Researcher: Which surface does this 88-residue minibinder cover on its target, the acyl-coenzyme A thioesterase THEM4 from Actinomycetota?

The target sequence is MTYEIPAHHPNCFGCGTENPSSMGLQMHIEDRRVLGTIRFASHHEGGPGLAHGGAVAAVFDDVLGAVPSALHLPAVTASLTVEFRAPAVLGDDLEVEAHLERREGRKLYTRATMHRGTALLAEAHALFIVVDLAHFRRTGQPLPEAWSHWDDTPRS

The starting binder is SILEKLENGSEDEQLDAVIEVYINPELSDEERRKILRKAADIFAENPKGVPASAVYIIALNIPELLPKLKEQFPEYGSALGDLRRYLQ

Predicted complex (target, then binder):
């Protein structure tokens, strides 16, 4: 089963279509995995010709965060660990994959990898904490319209 | 057991059961869909308190159930409507 995942919200740093600083991550679900594609551009540069490690981490945060979103579980990142195995070259077509490893109450344990073809470039794991939508309303900003469907979640 | 959680469990236990089936690497797609269809039937018999995420995950894996789930869980119409937008 394959279907497209919309941007987390329009101004998202990882996938937002209205954020000029966005990584431009495009994602879909295939067989219970979030799959994405990314090509780092010159404005993502860290070392000469290479994507900044922080840009790689931002892509991981976004693809891993899409896992709880795809399950209709609003959540926030509690920790993110990235292991860099090989450099991510600007202009390369890279593939990312993420999935839910397990759930323990409000804790969601997730894992991801980044590849160029068969070459592993980096891997990550993250802990997410499921929250109610009031968590995001604390900023005083209205919730994005794309999030209106989460207001239907029952609370017993 | 999975069945006990689905039938008699709390909101959290029902969601745990559905997620456990969803992520289980040892299930074929056909086996997973069979269990999730049974979960849908169980939830239809006692819909009060069934978490939206559990219903959403079932619809995600069995898109042909989406019209029936919308009828059985009208309070989740917004979430289930959004899911149809993602299915292509």
């Amino acid at each position: 089963m394959t279907y497209e995942i919309p941007a987390h919200h329009p101004n998202c740093f990882g996938c937002g279509t209205e954020n000029p600083s966005s990584m431009g991550l495009q994602m879909h679900i295939e067989d219970r995995r979030v799959l994405g594609t990314i090509r780092f551009a010159s404005h993502h540069e860290g070392g000469p010709g290479l994507a900044h490690g922080g840009a790689v981490a931002a892509v991981f945060d976004d693809v891993l965060g899409a896992v709880p979103s795809a399950l209709h579980l609003p959540a926030v990142t509690a920790s993110l660990t990235v292991e860099f195995r090989a450099p991510a070259v600007l202009g390369d077509d890279l593939e990312v994959e993420a999935h839910l490893e397990r759930r323990e109450g409000r804790k969601l344990y997730t894992r991801a990898t980044m590849h160029r073809g068969t070459a592993l470039l980096a891997e990550a794991h993250a802990l997410f904490i499921v929250v109610d939508l009031a968590h995001f309303r604390r900023t005083g900003q209205p919730l994005p319209e794309a999030w209106s469907h989460w207001d239907d979640t029952p609370r017993s | 057991s999975i069945l006990e959680k689905l039938e008699n469990g709390s909101e959290d236990e029902q969601l745990d059961a559905v997620i456990e089936v969803y992520i289980n690497p040892e299930l074929s797609d056909e086996e997973r869909r069979k269990i999730l269809r049974k979960a849908a039937d169980i939830f239809a018999e006692n819909p009060k308190g069934v978490p939206a995420s559990a219903v959403y995950i079932i619809a995600l894996n069995i898109p042909e159930l989406l019209p029936k789930l919308k009828e059985q869980f009208p309070e989740y119409g917004s979430a289930l409507g959004d899911l149809r937008r993602y299915l292509q």

Modeller: It covers a patch of strands, short helical stretches and loops, including segments near both ends of the target chain. Binder helix 2 lies against target Arg32, Leu100 and Arg103, helix 4 against Leu71, His72 and Leu73, and helices 5 and 6 toward Met1, Tyr3 and His149. All structures and binding effects here are computed predictions, not measurements.

Researcher: Suppose the binder takes p.Asp12Pro and p.Leu15Phe. What happens to binding?

Modeller: Predicted binding falls sharply. In the starting design, binder Asp12 forms a salt bridge with target Arg103, and Leu15 rests against that same arginine. Proline removes the charge and can disturb a helix, while phenylalanine adds bulk. The mutant has no reliable pose, and either substitution could be responsible.

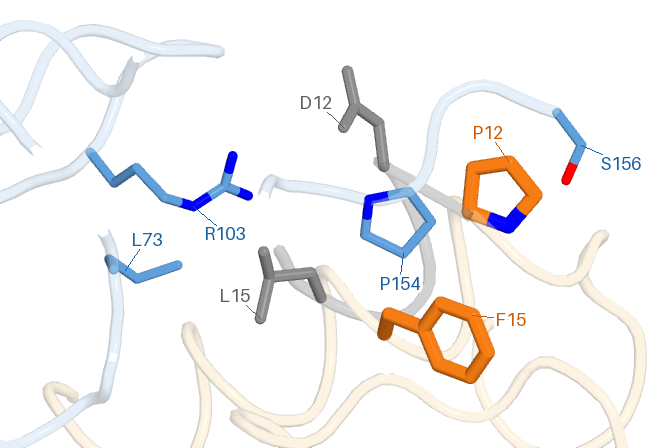
Binder p.Asp12Pro and p.Leu15Phe near target Leu73 and Arg103, with old side chains gray, new ones orange and target residues blue. In every panel, a dashed line is a polar contact in that particular model; the discussion ignores those that don't recur across predictions.

Researcher: How does p.Leu15Tyr with p.Ala52Arg fare against the starting design?

Modeller: It is predicted to fare far worse. Binder Ala52, in helix 4, only grazes target His72 beforehand, and the mutant cannot be placed with confidence. A ring again replaces Leu15 beside target Arg103, so crowding there is plausible, though this pair alone cannot establish it.

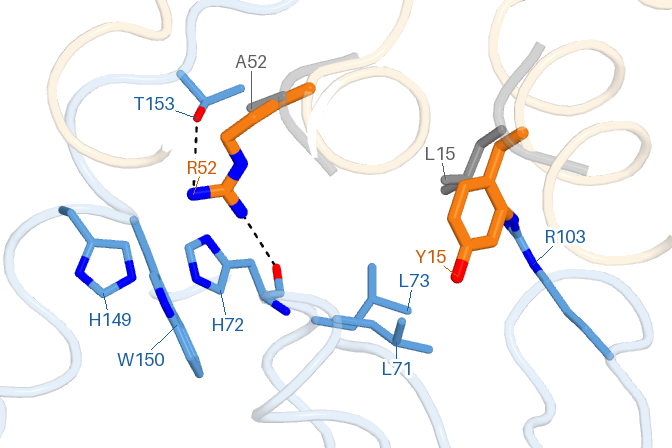
Binder p.Leu15Tyr and p.Ala52Arg with target His72, Arg103 and Trp150.

Researcher: Does p.Asp16Asn still hold onto the target as well?

Modeller: No, its predicted hold is far weaker, with no dependable pose. Binder Asp16 also forms a salt bridge with target Arg103. Asparagine has nearly the same shape but no charge, which suggests that the negative charge itself matters.

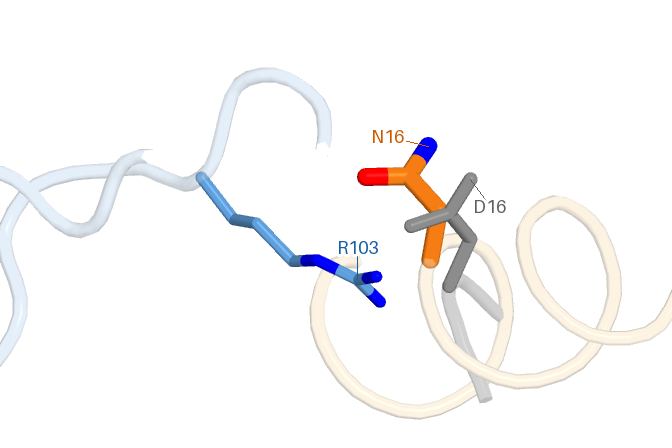
Binder p.Asp16Asn and target Arg103.

Researcher: Imagine only p.Ile23Thr and p.Ala52Arg. How would affinity compare?

Modeller: Predicted affinity is roughly unchanged. In helix 2, Thr23 keeps isoleucine's contact with target Leu100, and binder Arg52 hydrogen-bonds to target His72, including its backbone. The effects could be small or could cancel. Since Arg52 is tolerated here, Tyr15 becomes the likelier cause of the earlier loss.

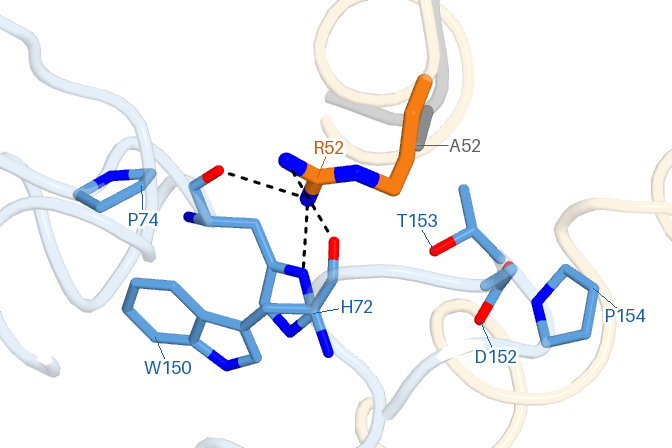
Binder p.Ala52Arg near target His72, Trp150 and Asp152.

Researcher: Is binding diminished by p.Ser53Ala with p.Tyr56Thr?

Modeller: No, it is predicted to be enhanced. Binder Ala53 touches target Leu73, as serine does. Where Tyr56 simply leans on target His72, the smaller threonine hydrogen-bonds to it and also contacts Leu71. Binder Tyr86 gains contact with target Glu4. Helix 4 may sit more snugly, though the credit cannot be divided. Both substitutions carry forward into the best design so far.

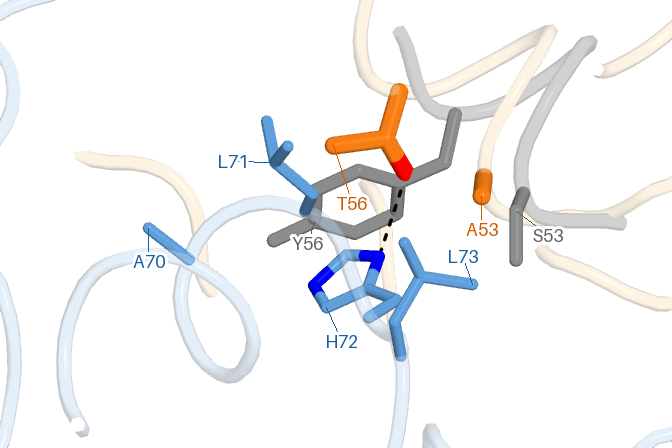
Binder p.Ser53Ala and p.Tyr56Thr beside target Leu71, His72 and Leu73.

Researcher: What happens to binding if that design takes p.Leu60Ala?

Modeller: Modelled binding drops steeply. Alanine still touches target Tyr3, as binder Leu60 does, but offers much less nonpolar surface. Nearby in helix 4, Thr56 loses its contact with target Leu71 and its hydrogen bond to His72. Leucine probably helps seat the whole helix.

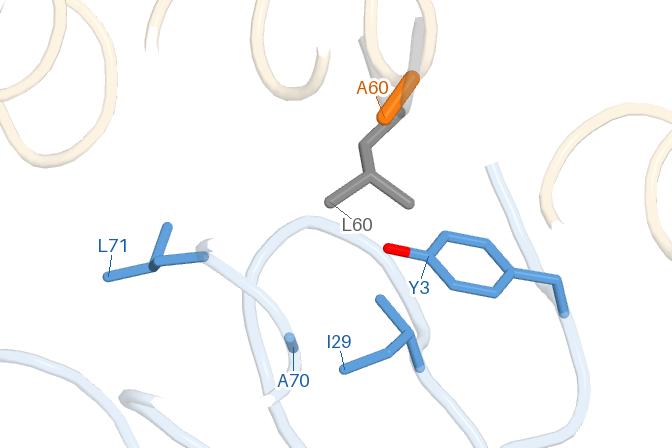
Binder p.Leu60Ala among target Tyr3, Ile29, Ala70 and Leu71.

Researcher: How does p.Asp12Glu with p.Leu60Phe fare against the best design so far?

Modeller: Far worse, in the prediction. Binder Glu12 keeps the charge but loses the salt bridge, merely brushing target Arg103 and Gly105. Phe60 contacts target Tyr3 and Ala70 and makes a backbone hydrogen bond to Tyr3, yet the pose shifts and binder Thr56 loses the same interactions as before. Either larger side chain could be upsetting the fit.

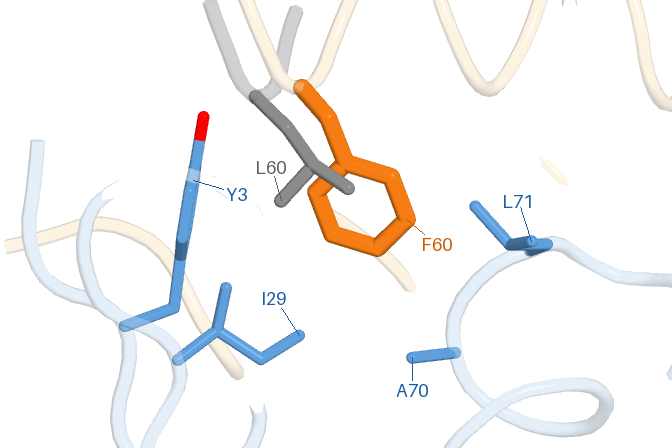
Binder p.Leu60Phe with target Tyr3, Ile29, Ala70 and Leu71.

Researcher: Does p.Ser78Val hold on as well?

Modeller: Yes, about as well by prediction. Binder Ser78, in helix 6, hardly reaches target His149, while valine rests against target Glu145. A nonpolar group beside a charged residue probably offers little, and the substitution is not kept.

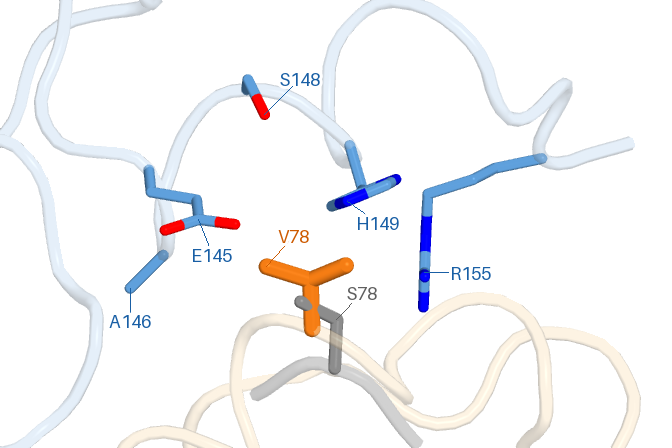
Binder p.Ser78Val near target Glu145 and His149.

Researcher: If the only difference is p.Tyr22Phe, how does affinity compare?

Modeller: Expected affinity is lower. The ring in binder helix 2 still lies against target Arg32 and Leu71, but the backbone hydrogen bond to Arg32 disappears, as does binder Asp29's salt bridge with that arginine. Only a hydroxyl is removed, so it may help organize this polar corner indirectly.

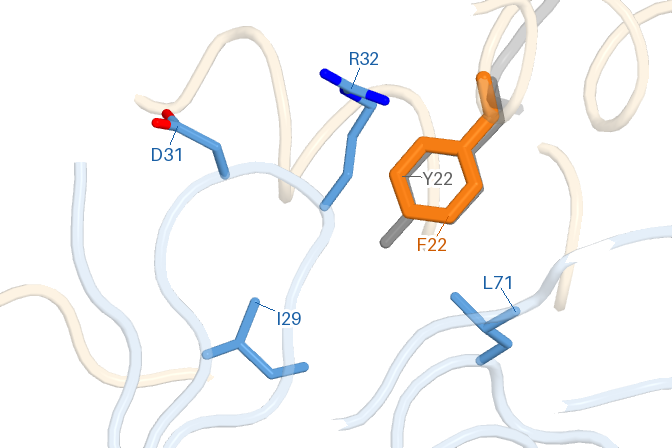
Binder p.Tyr22Phe beside target Arg32 and Leu71.

Researcher: Do p.Ala59Val and p.Arg84Asn diminish binding?

Modeller: No, predicted binding is essentially undiminished. Binder Ala59, in helix 4, makes a backbone hydrogen bond to target Tyr3, whereas valine has no lasting contact. Position 84, in helix 6, stays off the target with either residue. That hydrogen bond seems dispensable here, and neither substitution is kept.

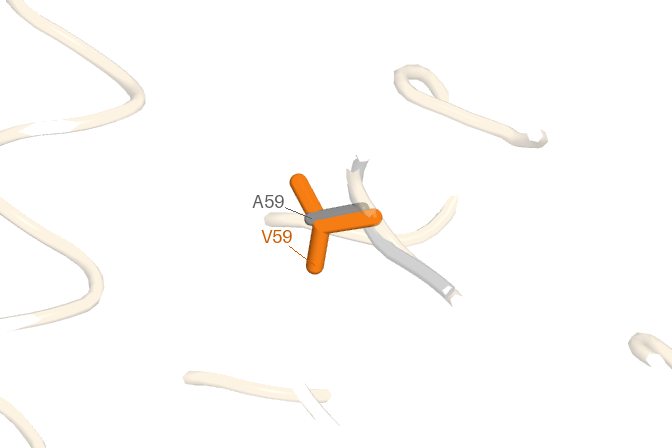
Binder p.Ala59Val, with no target residue close enough to be drawn.

Researcher: With p.Ile19Asp and p.Arg85Glu, what happens to binding?

Modeller: It decreases greatly in the prediction, and no trustworthy pose emerges. Binder Ile19 lies against target Arg103, while Arg85 in helix 6 has no stable contact. An acid near arginine sounds attractive, but Asp19 may strip away nonpolar contact with the arginine's stalk. The charge reversal at 85 could also contribute.

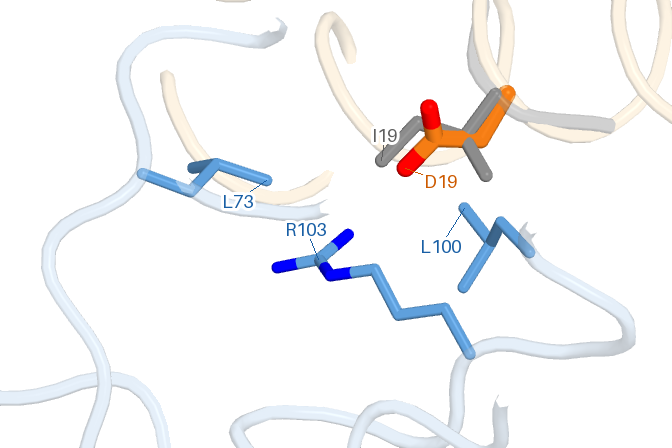
Binder p.Ile19Asp, laid onto the earlier design's pose, with target Leu73, Leu100 and Arg103.

Researcher: How does p.Tyr22Leu with p.Asp29Glu fare?

Modeller: It is predicted to fare worse, and it adopts a different pose. Binder Leu22 keeps a backbone hydrogen bond to target Arg32, but its side chain meets Leu73 instead of Arg32 and Leu71. In helix 3, Glu29 fails to keep aspartate's salt bridge with target Arg32. Shape and reach appear to matter alongside charge.

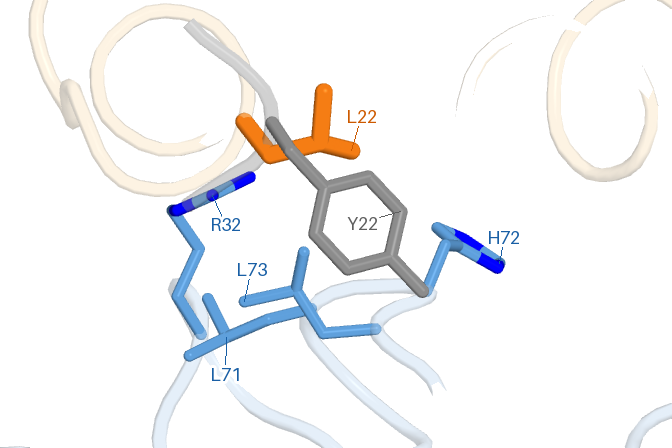
Binder p.Tyr22Leu, with the old binder laid onto the new pose, near target Arg32, Leu71 and Leu73.

Researcher: Does the mutant with p.Ile19Leu and p.Ala79Arg hold on as well?

Modeller: No, its modelled hold is much weaker. Binder Leu19 keeps contact with target Arg103 and adds Leu73. In helix 6, Arg79 keeps alanine's contact with target His72 and adds a salt bridge to Asp152. However, binder Asp12 loses its bridge to Arg103. That loss may outweigh the gains, though neither substitution is isolated.

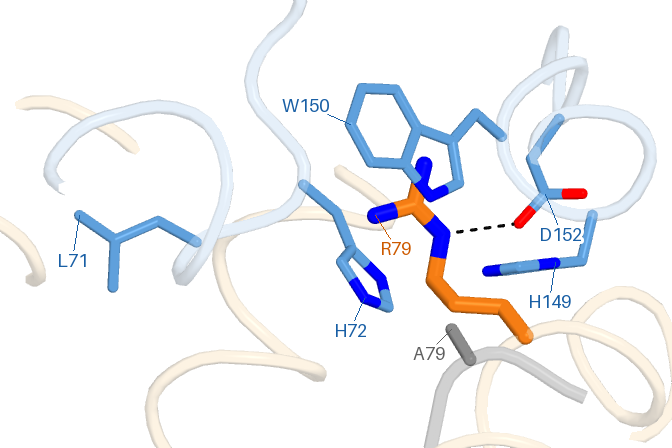
Binder p.Ala79Arg near target His72, His149 and Asp152.

Researcher: Imagine p.Thr56Tyr together with p.Tyr86Ala. Where does affinity stand?

Modeller: Computed affinity is lower. Restoring binder Tyr56 preserves contact with target Leu71 and His72 but loses the hydrogen bond to His72. In helix 6, Ala86 still touches target Tyr3 but no longer Glu4. This fits a preference for Thr56, although trimming position 86 could explain it too.

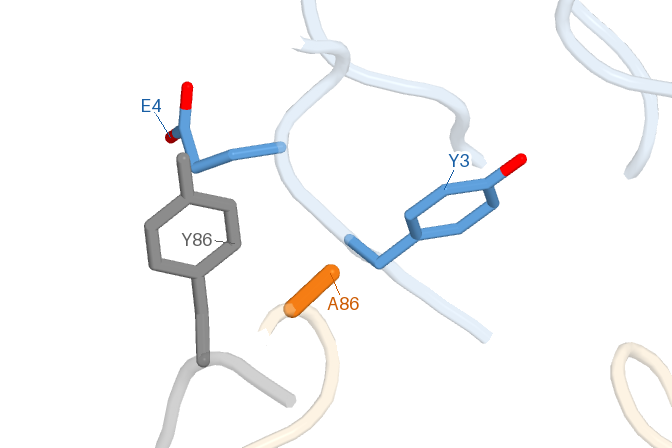
Binder p.Tyr86Ala, with the old binder laid onto the new pose, beside target Tyr3 and Glu4.

Researcher: Is binding diminished by p.Ala52Leu?

Modeller: No, it is predicted to be greatly enhanced. Binder Ala52 has no consistent contact in this design, whereas leucine reaches target His72 and Trp150. Binder Ala79 also gains a backbone hydrogen bond to His72. Leucine probably covers these rings with a nonpolar surface that short alanine and charged arginine supply less well. This mutant becomes the best design so far.

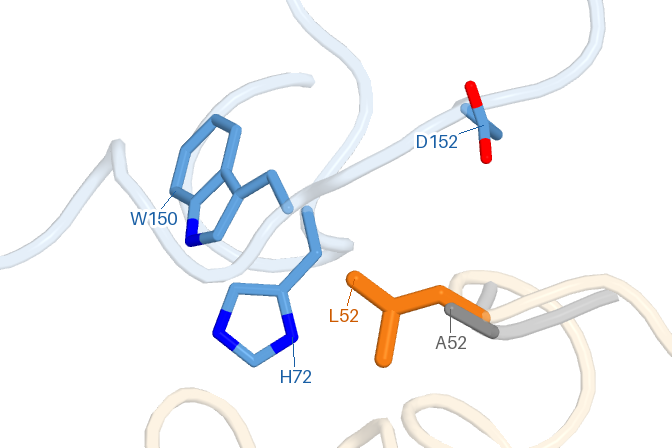
Binder p.Ala52Leu with target His72, Trp150 and Asp152.

Researcher: What happens to binding on adding p.Pro63Ser and p.Gln88Gly?

Modeller: Predicted binding stays about level. In helix 5, Ser63 touches target Met1 and Tyr3 as proline does, and the terminal Gly88 gives up only a glancing contact with target Thr2. Binder Ala79 and Leu83 lose their contacts with target His72, apparently at little cost. Neither substitution is kept.

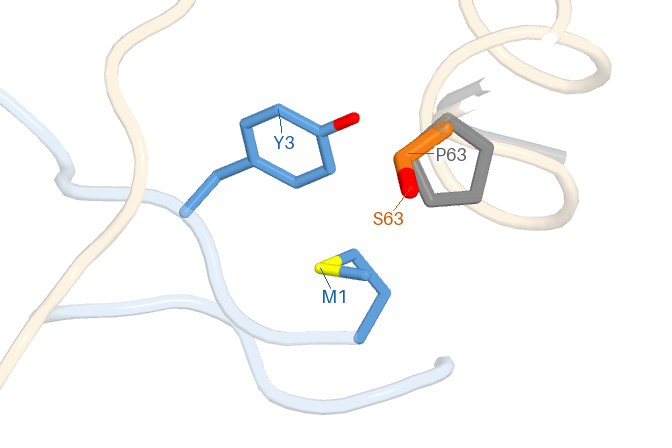
Binder p.Pro63Ser beside target Met1 and Tyr3.

Researcher: How does p.Ile19Val with p.Tyr86Arg fare against the best design so far?

Modeller: It is predicted to fare better. Binder Val19 stays against target Arg103. Tyr86 contacts target Thr2, Tyr3, Glu4 and His28, with backbone hydrogen bonding to Thr2; Arg86 instead pairs backbones with Glu4 and rests on Glu4 and Pro6.

Elsewhere, binder Leu66 meets target Tyr3, Ser78 makes a backbone hydrogen bond to target Asp152, and Ala79 leaves target His72 to pair backbones with His149. Helix 6 may be settling more favorably, but neither substitution can claim the gain alone. Both carry forward.

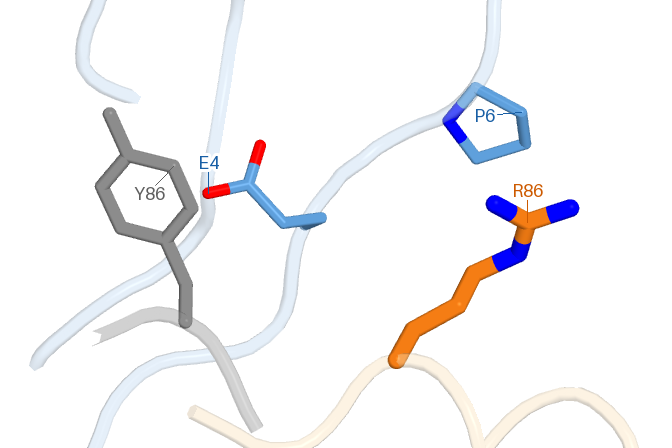
Binder p.Tyr86Arg, with the old binder laid onto the new pose, near target Glu4 and Pro6.

Researcher: Does that design hold on as well with p.Asp29Phe and p.Tyr76Leu?

Modeller: No, it is expected to hold far less well. Binder Phe29 removes a like-charge clash with target Asp31 but also the salt bridge to target Arg32. Binder Tyr76, in a loop, skims target Asp152, and neither new residue makes a lasting contact.

Binder Tyr22 and Arg32 gain polar contacts with target Asp31, and Ala79 returns to target His72. But binder Pro63 and Leu66 lose target Tyr3, and Ser78 no longer rests on His149. These losses probably dominate, whichever substitution drives them.

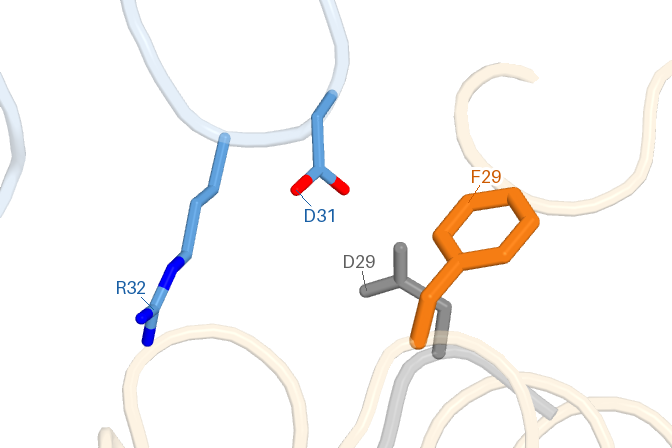
Binder p.Asp29Phe near target Asp31 and Arg32.

Researcher: Which design is best overall?

Modeller: The one carrying p.Ile19Val, p.Ala52Leu, p.Ser53Ala, p.Tyr56Thr and p.Tyr86Arg. It is predicted to bind far better than the start, with a confidently modelled interface.

Its sequence is SILEKLENGSEDEQLDAVVEVYINPELSDEERRKILRKAADIFAENPKGVPLAAVTIIALNIPELLPKLKEQFPEYGSALGDLRRRLQ

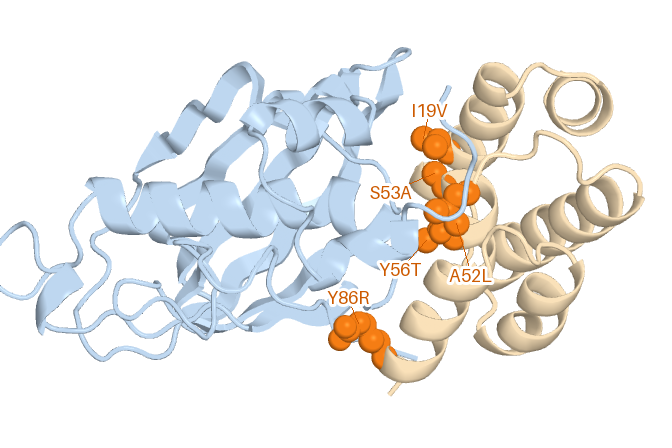
The final complex, with the target pale blue, the binder pale orange and side chains that differ from the start as orange spheres.

Researcher: What does this target want from a binder?

Modeller: Around target Arg103, the predictions favor binder aspartates at 12 and 16, with modest aliphatic side chains at 15 and 19. Near target Arg32, they favor Tyr22 and Asp29. Along target Leu71, His72 and Leu73, they favor binder Leu52, the clearest single gain, with a small Ala53 and a hydrogen-bonding Thr56. Against target Tyr3 they favor Leu60, and beside target Glu4 and Pro6 they favor Arg86, at least together with Val19.

They disfavor neutralizing Asp16, shrinking Leu60 or removing Tyr22's hydroxyl. Less certainly, because the evidence comes from paired substitutions, they disfavor rings at 15 or 60, charge at 19, and glutamate in place of Asp12 or Asp29. Binder positions 23, 59, 63, 78, 84 and 88 appear more tolerant. Added contacts often bring no predicted gain, so the priority is to preserve the salt bridges to the target's arginines while fitting helix 4 closely around His72.